Client: The target is a bacterial type II toxin-antitoxin system RelE/ParE family toxin: MSYQVLVGHEAEKTIVKLDRTTAGRIRDQIRKIAANPFDPRISNQLKMTPEKRYSRVGDWRIVYEVNEIQKVIDVSAVQHRSRVYKELKK

The starting binder is a nanobody: EVQLVESGGGLVQPGRSLTLSCAASGSTFSSYTVGWYRQAPGKQRELVAAISRVLILYADSVKGRFTISRDNAKNSIYLQMNSLRPEDTALYYCARPERGPKPKVYWGQGTQVTVSS

Co-folded model of the target and the binder:
């Protein structure tokens, strides 16, 4: 069964600003997440928000949640590694 | 408040094409993820294709044969179905899942596609 993917507004804004190659790699990774959102080779649980998971693409992270009842993946953020550190500093 | 209306279904021979349309009233599609699902008799409903502002998805069974598109000016999404096969026979639904603390999925009533000799 395939999961539907919802891409949140902030994640969309980030993706549209990226160069074509980086955006393509992120889209391809989102498609992998949609096929198996818990695949341990690509999916990691966030320690601070255990309902959320992330997947890495180079220096980028795709942050998402899985609604197993509705078979929906909610991509809430696409973040560069350097920006993640800045946001963690509050 | 949001209504989705599917159209374009029918009876066609194998190898032929159909285009399904889904029009929304009460809200626009432009910022949302919208998709096509199908349900054959005795089977579970499955995702066929989805489109958002940044992402297009297809089920493996339809890749290369089906194309989803969106026309924001007409507030509509389309499913172009080429090289139709008997196993594509199903009731096809347009759907718009919504983000939020109480997520809701807006479903259309469906349009029947029958592929038979």
């Amino acid at each position: 069964m395939s999961y539907q993917v919802l891409v949140g507004h902030e994640a969309e804004k980030t993706i549209v600003k990226l160069d074509r190659t980086t955006a393509g790699r992120i889209r391809d990774q989102i498609r992998k997440i949609a096929a198996n959102p818990f695949d341990p080779r690509i999916s990691n649980q966030l320690k601070m928000t255990p309902e959320k998971r992330y997947s890495r693409v180079g220096d980028w992270r795709i942050v998402y949640e899985v609604n197993e009842i509705q078979k929906v993946i909610d991509v809430s953020a696409v973040q560069h590694r350097s920006r993640v550190y800045k946001e963690l500093k509050k | 408040e949001v209504q989705l209306v599917e159209s374009g279904g029918g009876l066609v021979q194998p190898g032929r094409s159909l285009t399904l349309s889904c029009a929304a009233s009460g809200s626009t599609f432009s910022s949302y993820t919208v998709g096509w699902y199908r349900q054959a008799p005795g089977k579970q409903r499955e995702l066929v294709a989805a489109i958002s502002r940044v992402l297009i998805l297809y089920a493996d069974s339809v890749k290369g044969r089906f194309t989803i598109s969106r026309d924001n000016a007409k507030n509509s999404i389309y499913l172009q179905m080429n090289s139709l096969r008997p196993e594509d026979t199903a009731l096809y639904y347009c759907a718009r899942p919504e983000r939020g603390p109480k997520p809701k999925v807006y479903w259309g009533q469906g349009t029947q596609v029958t592929v038979s000799s």

Where do they meet?

Consultant: Every structure and outcome here is a computed prediction, not a laboratory measurement. Numbering runs sequentially along each chain, without an antibody scheme. The binder covers a target strand running from Gln4 to Val7. Its CDR2 loop meets target helices bearing Glu12, Ile15, Arg27 and Arg31, while CDR3 reaches across to target Asp74.

Client: Binder Val54 touches target Val7, Glu12 and Ile15, and binder Pro97 rests on target Gln4 and Leu6. Would Val54Asp with Pro97Glu mature affinity?

Consultant: No, predicted affinity erodes sharply, and no reliable pose emerges. Putting acids against nonpolar surface is probably costly, though either mutation could be responsible.

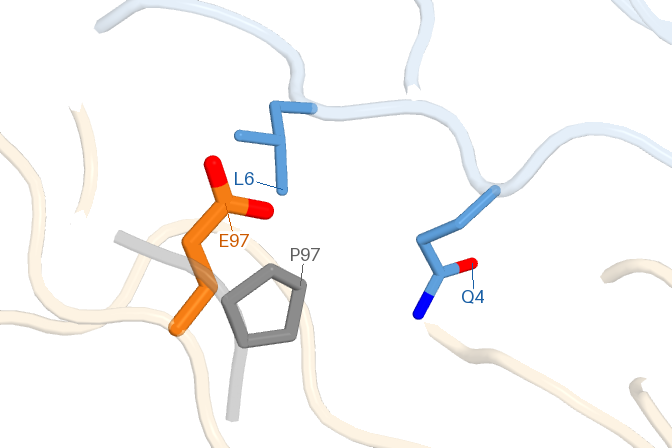
Pro97Glu near target Gln4 and Leu6, with the variant laid onto the earlier pose, the old side chain gray, the new one orange and target residues blue. Dashes in these pictures mark polar contacts in a single prediction; the text goes by what most predictions agree on, which may be fewer bonds.

Client: Binder Arg99 lies against target Leu6 and Gly8 and forms a salt bridge with Asp74. Does Arg99Ser sacrifice binding strength?

Consultant: Yes, a great deal of predicted strength is lost. Serine only grazes target Leu6 and Asp74, apparently lacking the reach and charge to replace arginine.

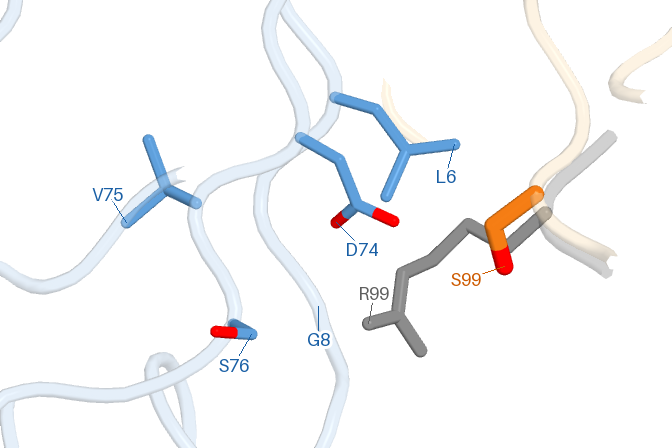
Arg99Ser beside target Leu6, Gly8 and Asp74.

Client: Binder Leu55 contacts target Val5, Arg27 and Arg31, while binder Pro103 skims target Asn67 and Gln70. Does a Leu55Val, Pro103Leu variant retain less affinity?

Consultant: No, it is predicted to retain about the same, so neither is kept. Val55 touches target Arg27 and Ile30, and Leu103 settles against target Asn67, Gln70 and Val72. A loss at one position may offset a gain at the other.

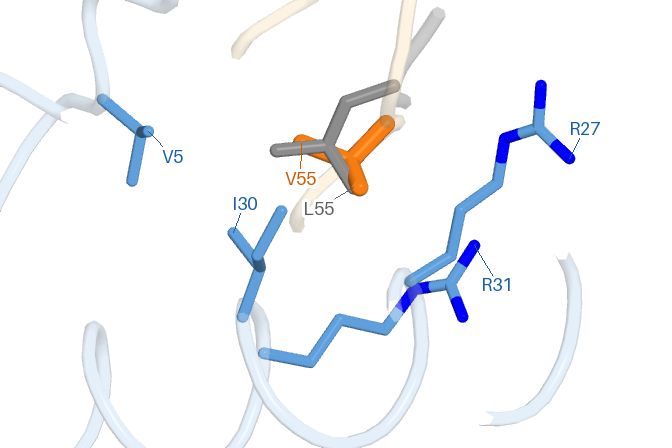
Leu55Val among target Val5, Arg27, Ile30 and Arg31.

Client: In the binder's CDR1, Ser31 has no steady contact and Thr33 touches target Leu6. Would Ser31Gly with Thr33Pro be affinity-maturing?

Consultant: No, computed affinity falls steeply, with no dependable pose. Glycine loosens a backbone and proline constrains it, so either might distort the loop.

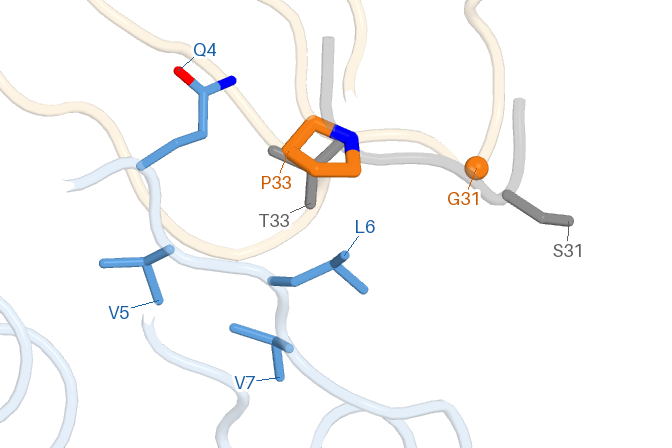
Thr33Pro and Ser31Gly with target Gln4 through Val7.

Client: Does Leu55Phe, where leucine meets target Val5, Arg27 and Arg31, sacrifice strength?

Consultant: Yes, heavily in the prediction, and the binder cannot be placed with confidence. The ring is probably too bulky for the space between strand and helix.

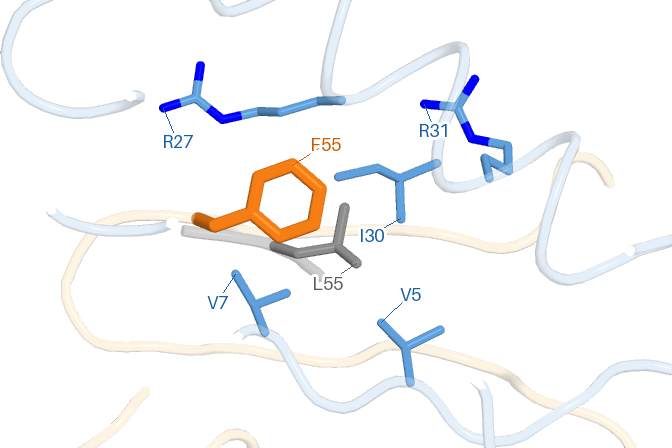
Leu55Phe with target Val5, Arg27, Ile30 and Arg31.

Client: Binder Val34 just brushes target Gln4, as Pro103 does target Asn67 and Gln70. Does a Val34Leu, Pro103Ile variant retain less affinity?

Consultant: No, it holds more predicted affinity and becomes the working design. Leu34 still hardly reaches the target, whereas Ile103 nestles against target Leu6, Asn67, Gln70 and Val72. Covering that partly nonpolar patch is a plausible explanation, but neither mutation appears alone.

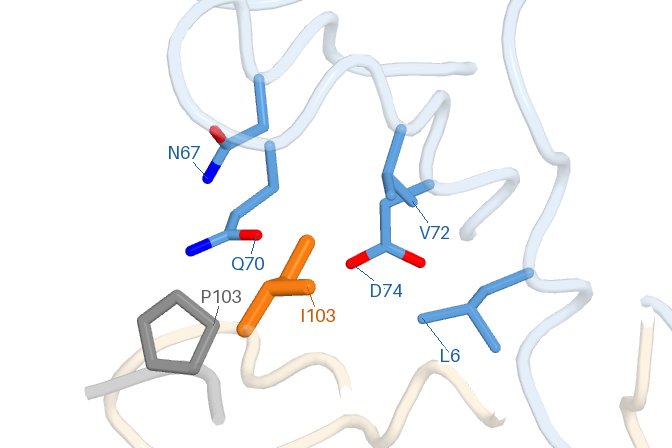
Pro103Ile with target Leu6, Asn67, Gln70 and Val72.

Client: Binder Leu57 leans on target Val5 and Arg31. Would Leu57Gln mature affinity?

Consultant: Yes, modelled affinity improves, and Gln57 joins the working design. It stays against target Val5 and hydrogen bonds to the backbone of Tyr3 and Val5, while binder Tyr37 gains a hydrogen bond to target Gln4. The amide probably satisfies exposed backbone groups, which leucine cannot do.

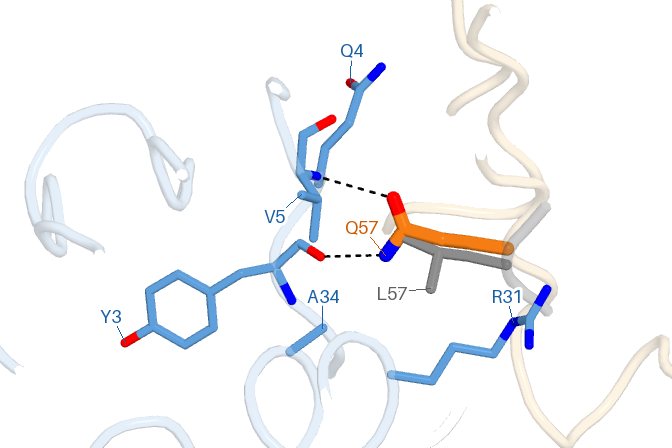
Leu57Gln beside target Tyr3, Val5 and Arg31.

Client: Does Arg99Asp, reversing the charge that pairs with target Asp74, sacrifice strength?

Consultant: Yes, predicted strength drops. Asp99 scarcely reaches target Leu6 and Asp74, and the salt bridge is gone. Lost packing and two facing acids are likely causes.

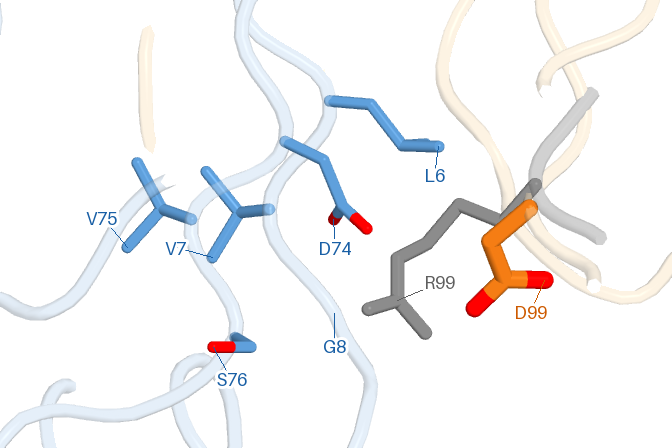
Arg99Asp near target Leu6, Gly8 and Asp74.

Client: Binder Gln57 bonds to the target backbone, and Ile103 covers the patch around target Val72. Does reverting both, with Gln57Leu and Ile103Pro, leave less affinity?

Consultant: Yes, far less is predicted. Leu57 rests on target Val5 and Arg31 without those hydrogen bonds, and Pro103 only skims target Asn67 and Gln70. Binder Leu34 remains, so it seems unable to sustain the gains alone.

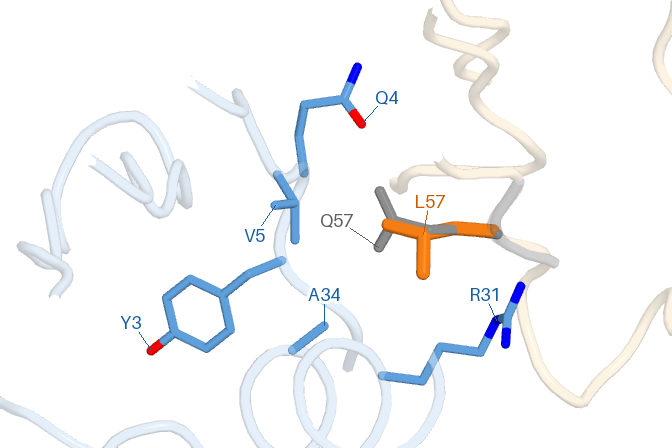
Gln57Leu beside target Tyr3, Val5 and Arg31.

Client: Would Gln57Tyr, replacing the amide bonded to target Tyr3 and Val5, mature affinity?

Consultant: No, expected affinity erodes badly. Tyrosine touches and hydrogen bonds to target Ser2 instead. Its long, rigid side chain probably cannot reproduce glutamine's fit to the backbone.

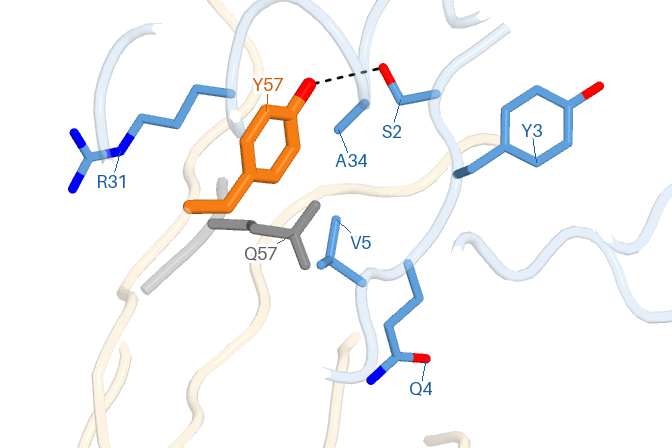
Gln57Tyr with target Ser2, Tyr3 and Val5.

Client: Binder Leu55 now contacts target Val5, Arg27, Ile30 and Arg31, and Pro97 sits on target Gln4 and Leu6. Does Leu55Ile with Pro97Phe sacrifice strength?

Consultant: No, predicted strength is roughly preserved, and the working design stands. Ile55 keeps those neighbors except target Val5, and Phe97 touches the same pair as proline. Both remain nonpolar, which may explain the tolerance.

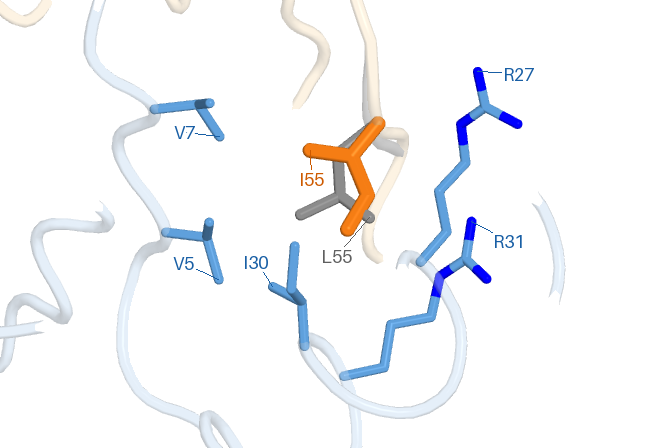
Leu55Ile among target Val5, Arg27, Ile30 and Arg31.

Client: Binder Ile56 hydrogen bonds through its backbone to target Arg31. Does Ile56Tyr retain less affinity?

Consultant: No, computed affinity is about the same, and isoleucine stays. Tyr56 makes the same bond, which presumably depends little on its side chain.

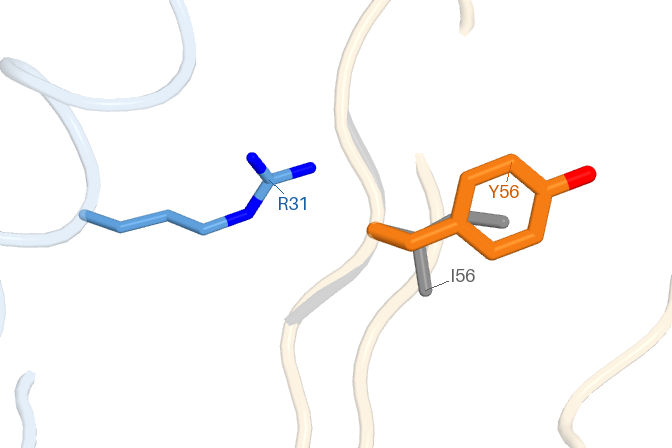
Ile56Tyr next to target Arg31.

Client: Would Val54Tyr mature affinity, given valine's contacts with target Val7, Glu12 and Ile15?

Consultant: No, predicted affinity erodes. Tyr54 keeps target Ile15 and adds hydrogen bonds to the backbone of target Ala23 and Arg27, but leaves Val7 and Glu12. The new bonds apparently do not repay the loss of valine's compact fit.

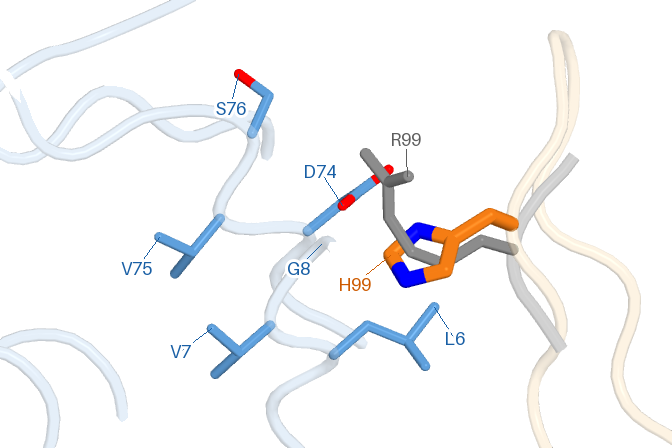
Val54Tyr with target Val7, Glu12, Ile15, Ala23 and Arg27.

Client: Binder Ser31 now grazes target Glu12, and Arg99 still pairs with target Asp74. Does Ser31Lys with Arg99Asn sacrifice strength?

Consultant: Yes, modelled strength declines. Lys31 finds no steady partner, and Asn99 keeps only target Leu6. Losing the salt bridge would fit the earlier variants at 99, although lysine may contribute.

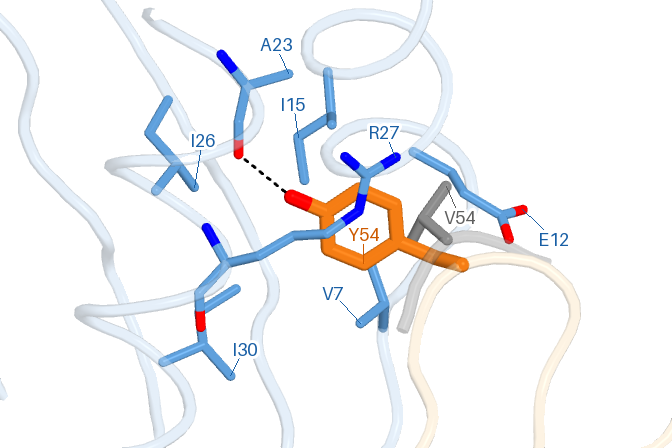
Arg99Asn near target Leu6, Gly8 and Asp74.

Client: Binder Val105 rests against target Gln70. Does Val105Asn retain less affinity?

Consultant: Before that comes the Gln57Val, Arg99His variant.

Client: Then does that pair, replacing the binder's partners for the target backbone and Asp74, leave less affinity?

Consultant: Yes, far less is predicted. Val57 only brushes target Tyr3, Val5 and Ala34, while His99 touches target Leu6 and hydrogen bonds to Asp74 without a salt bridge. Either loss could matter. In the order of variants, this pair falls between Ile56Tyr and Val54Tyr, against the same working design.

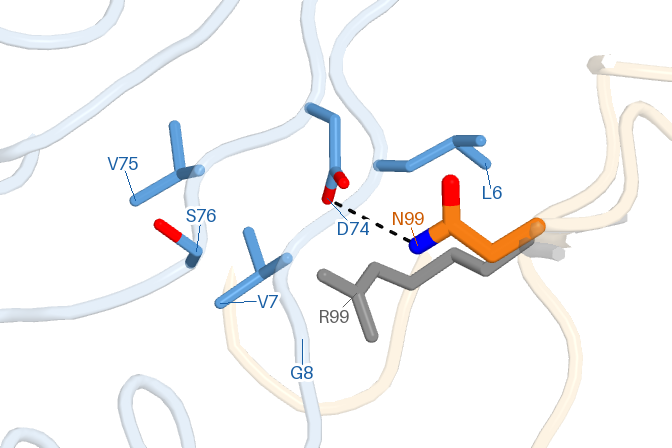
Arg99Asn with target Leu6, Gly8 and Asp74.

Client: And would Val105Asn, at the contact with target Gln70, mature affinity?

Consultant: No, predicted affinity erodes sharply. Asn105 hydrogen bonds to target Gln70, and binder Arg53 loses its salt bridge to target Glu12. That bridge also disappears with Ile56Tyr at no evident cost, so the contacts do not explain this drop.

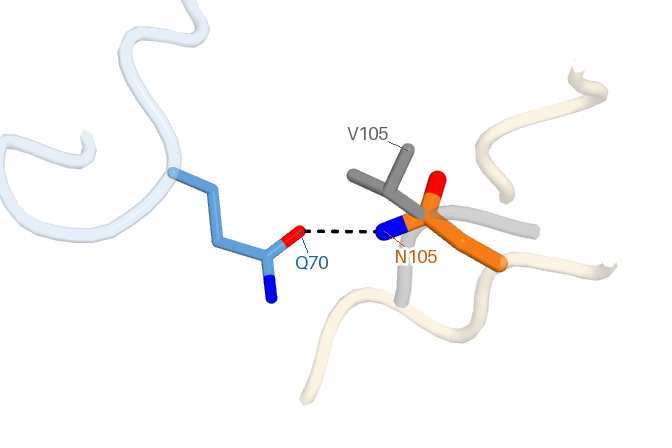
Val105Asn next to target Gln70.

Client: Does Ser31Val, where serine hardly reaches target Glu12, sacrifice strength?

Consultant: No, computed strength is about preserved, and serine stays. Val31 has no lasting contact, suggesting a peripheral position.

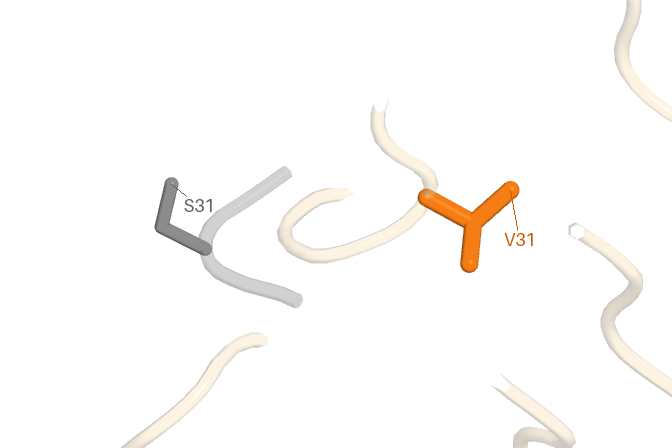
Ser31Val, with the old binder laid onto the new pose and no target residue close enough to draw.

Client: Binder Thr33 touches target Leu6, and Gln57 bonds to target Tyr3 and Val5. Does a Thr33Pro, Gln57Leu variant retain less affinity?

Consultant: Yes, much less is expected. Pro33 still meets target Leu6, while Leu57 lies against target Arg31 and Ala34. Lost hydrogen bonds, strain from proline, or both could be responsible.

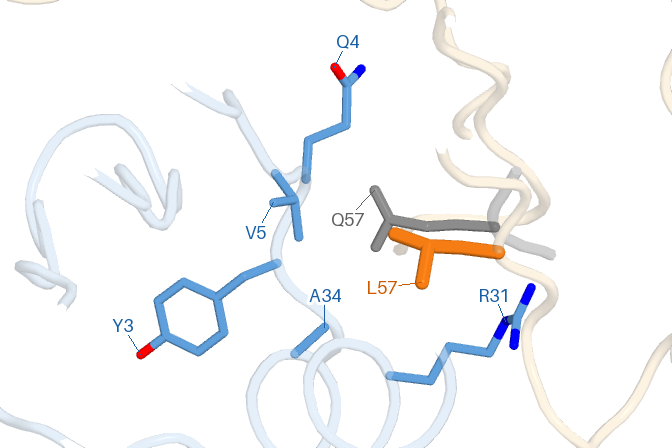
Gln57Leu with target Tyr3, Val5, Arg31 and Ala34.

Client: Would Leu55Asp, amid target Val5, Arg27, Ile30 and Arg31, mature affinity?

Consultant: No, predicted affinity falls steeply. Asp55 touches target Arg27 and forms a salt bridge with Arg31 but leaves Val5 and Ile30, and binder Ile56 loses its backbone bond to target Arg31. Despite the flanking arginines, this spot seems to need nonpolar packing.

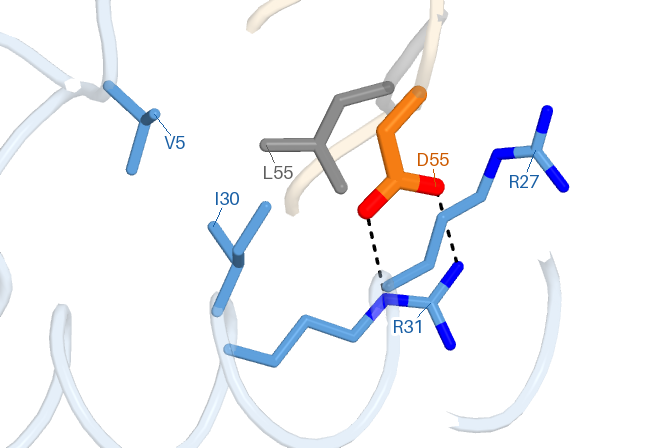
Leu55Asp among target Val5, Arg27, Ile30 and Arg31.

Client: Which design comes out best?

Consultant: The one carrying Val34Leu, Leu57Gln and Pro103Ile, predicted to bind far better than the start: EVQLVESGGGLVQPGRSLTLSCAASGSTFSSYTLGWYRQAPGKQRELVAAISRVLIQYADSVKGRFTISRDNAKNSIYLQMNSLRPEDTALYYCARPERGPKIKVYWGQGTQVTVSS

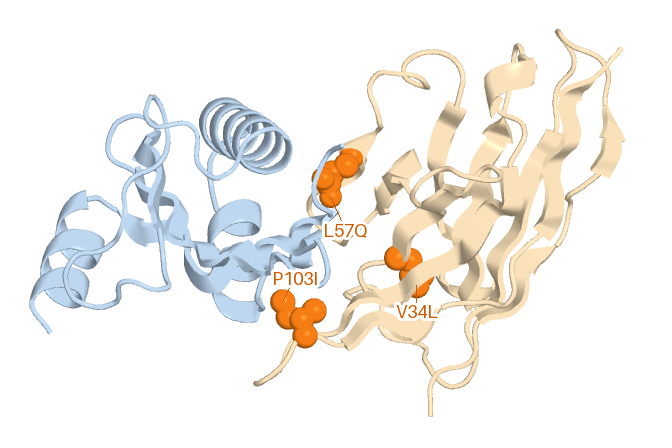
The final complex, with the target pale blue, the binder pale orange and side chains that differ from the start as orange spheres.

Client: What does this target want from a binder?

Consultant: The predictions favor two polar anchors: binder Gln57, bonded to the backbone of target Tyr3 and Val5, and binder Arg99, reaching over target Leu6 to Asp74. Around them they favor aliphatic binder side chains: valine at 54 and 105, leucine or something similar at 55, and probably isoleucine at 103, which arrives together with Leu34. Binder positions 31, 56 and 97 show some latitude.

They disfavor replacing either anchor, aromatic rings at 54 or 55, aspartate at 55 and asparagine at 105. Acids at 54 or 97 and proline at 33 are also suspect, though seen only in paired mutations. An added hydrogen bond or salt bridge is no predicted advantage here when it displaces a well-fitted contact.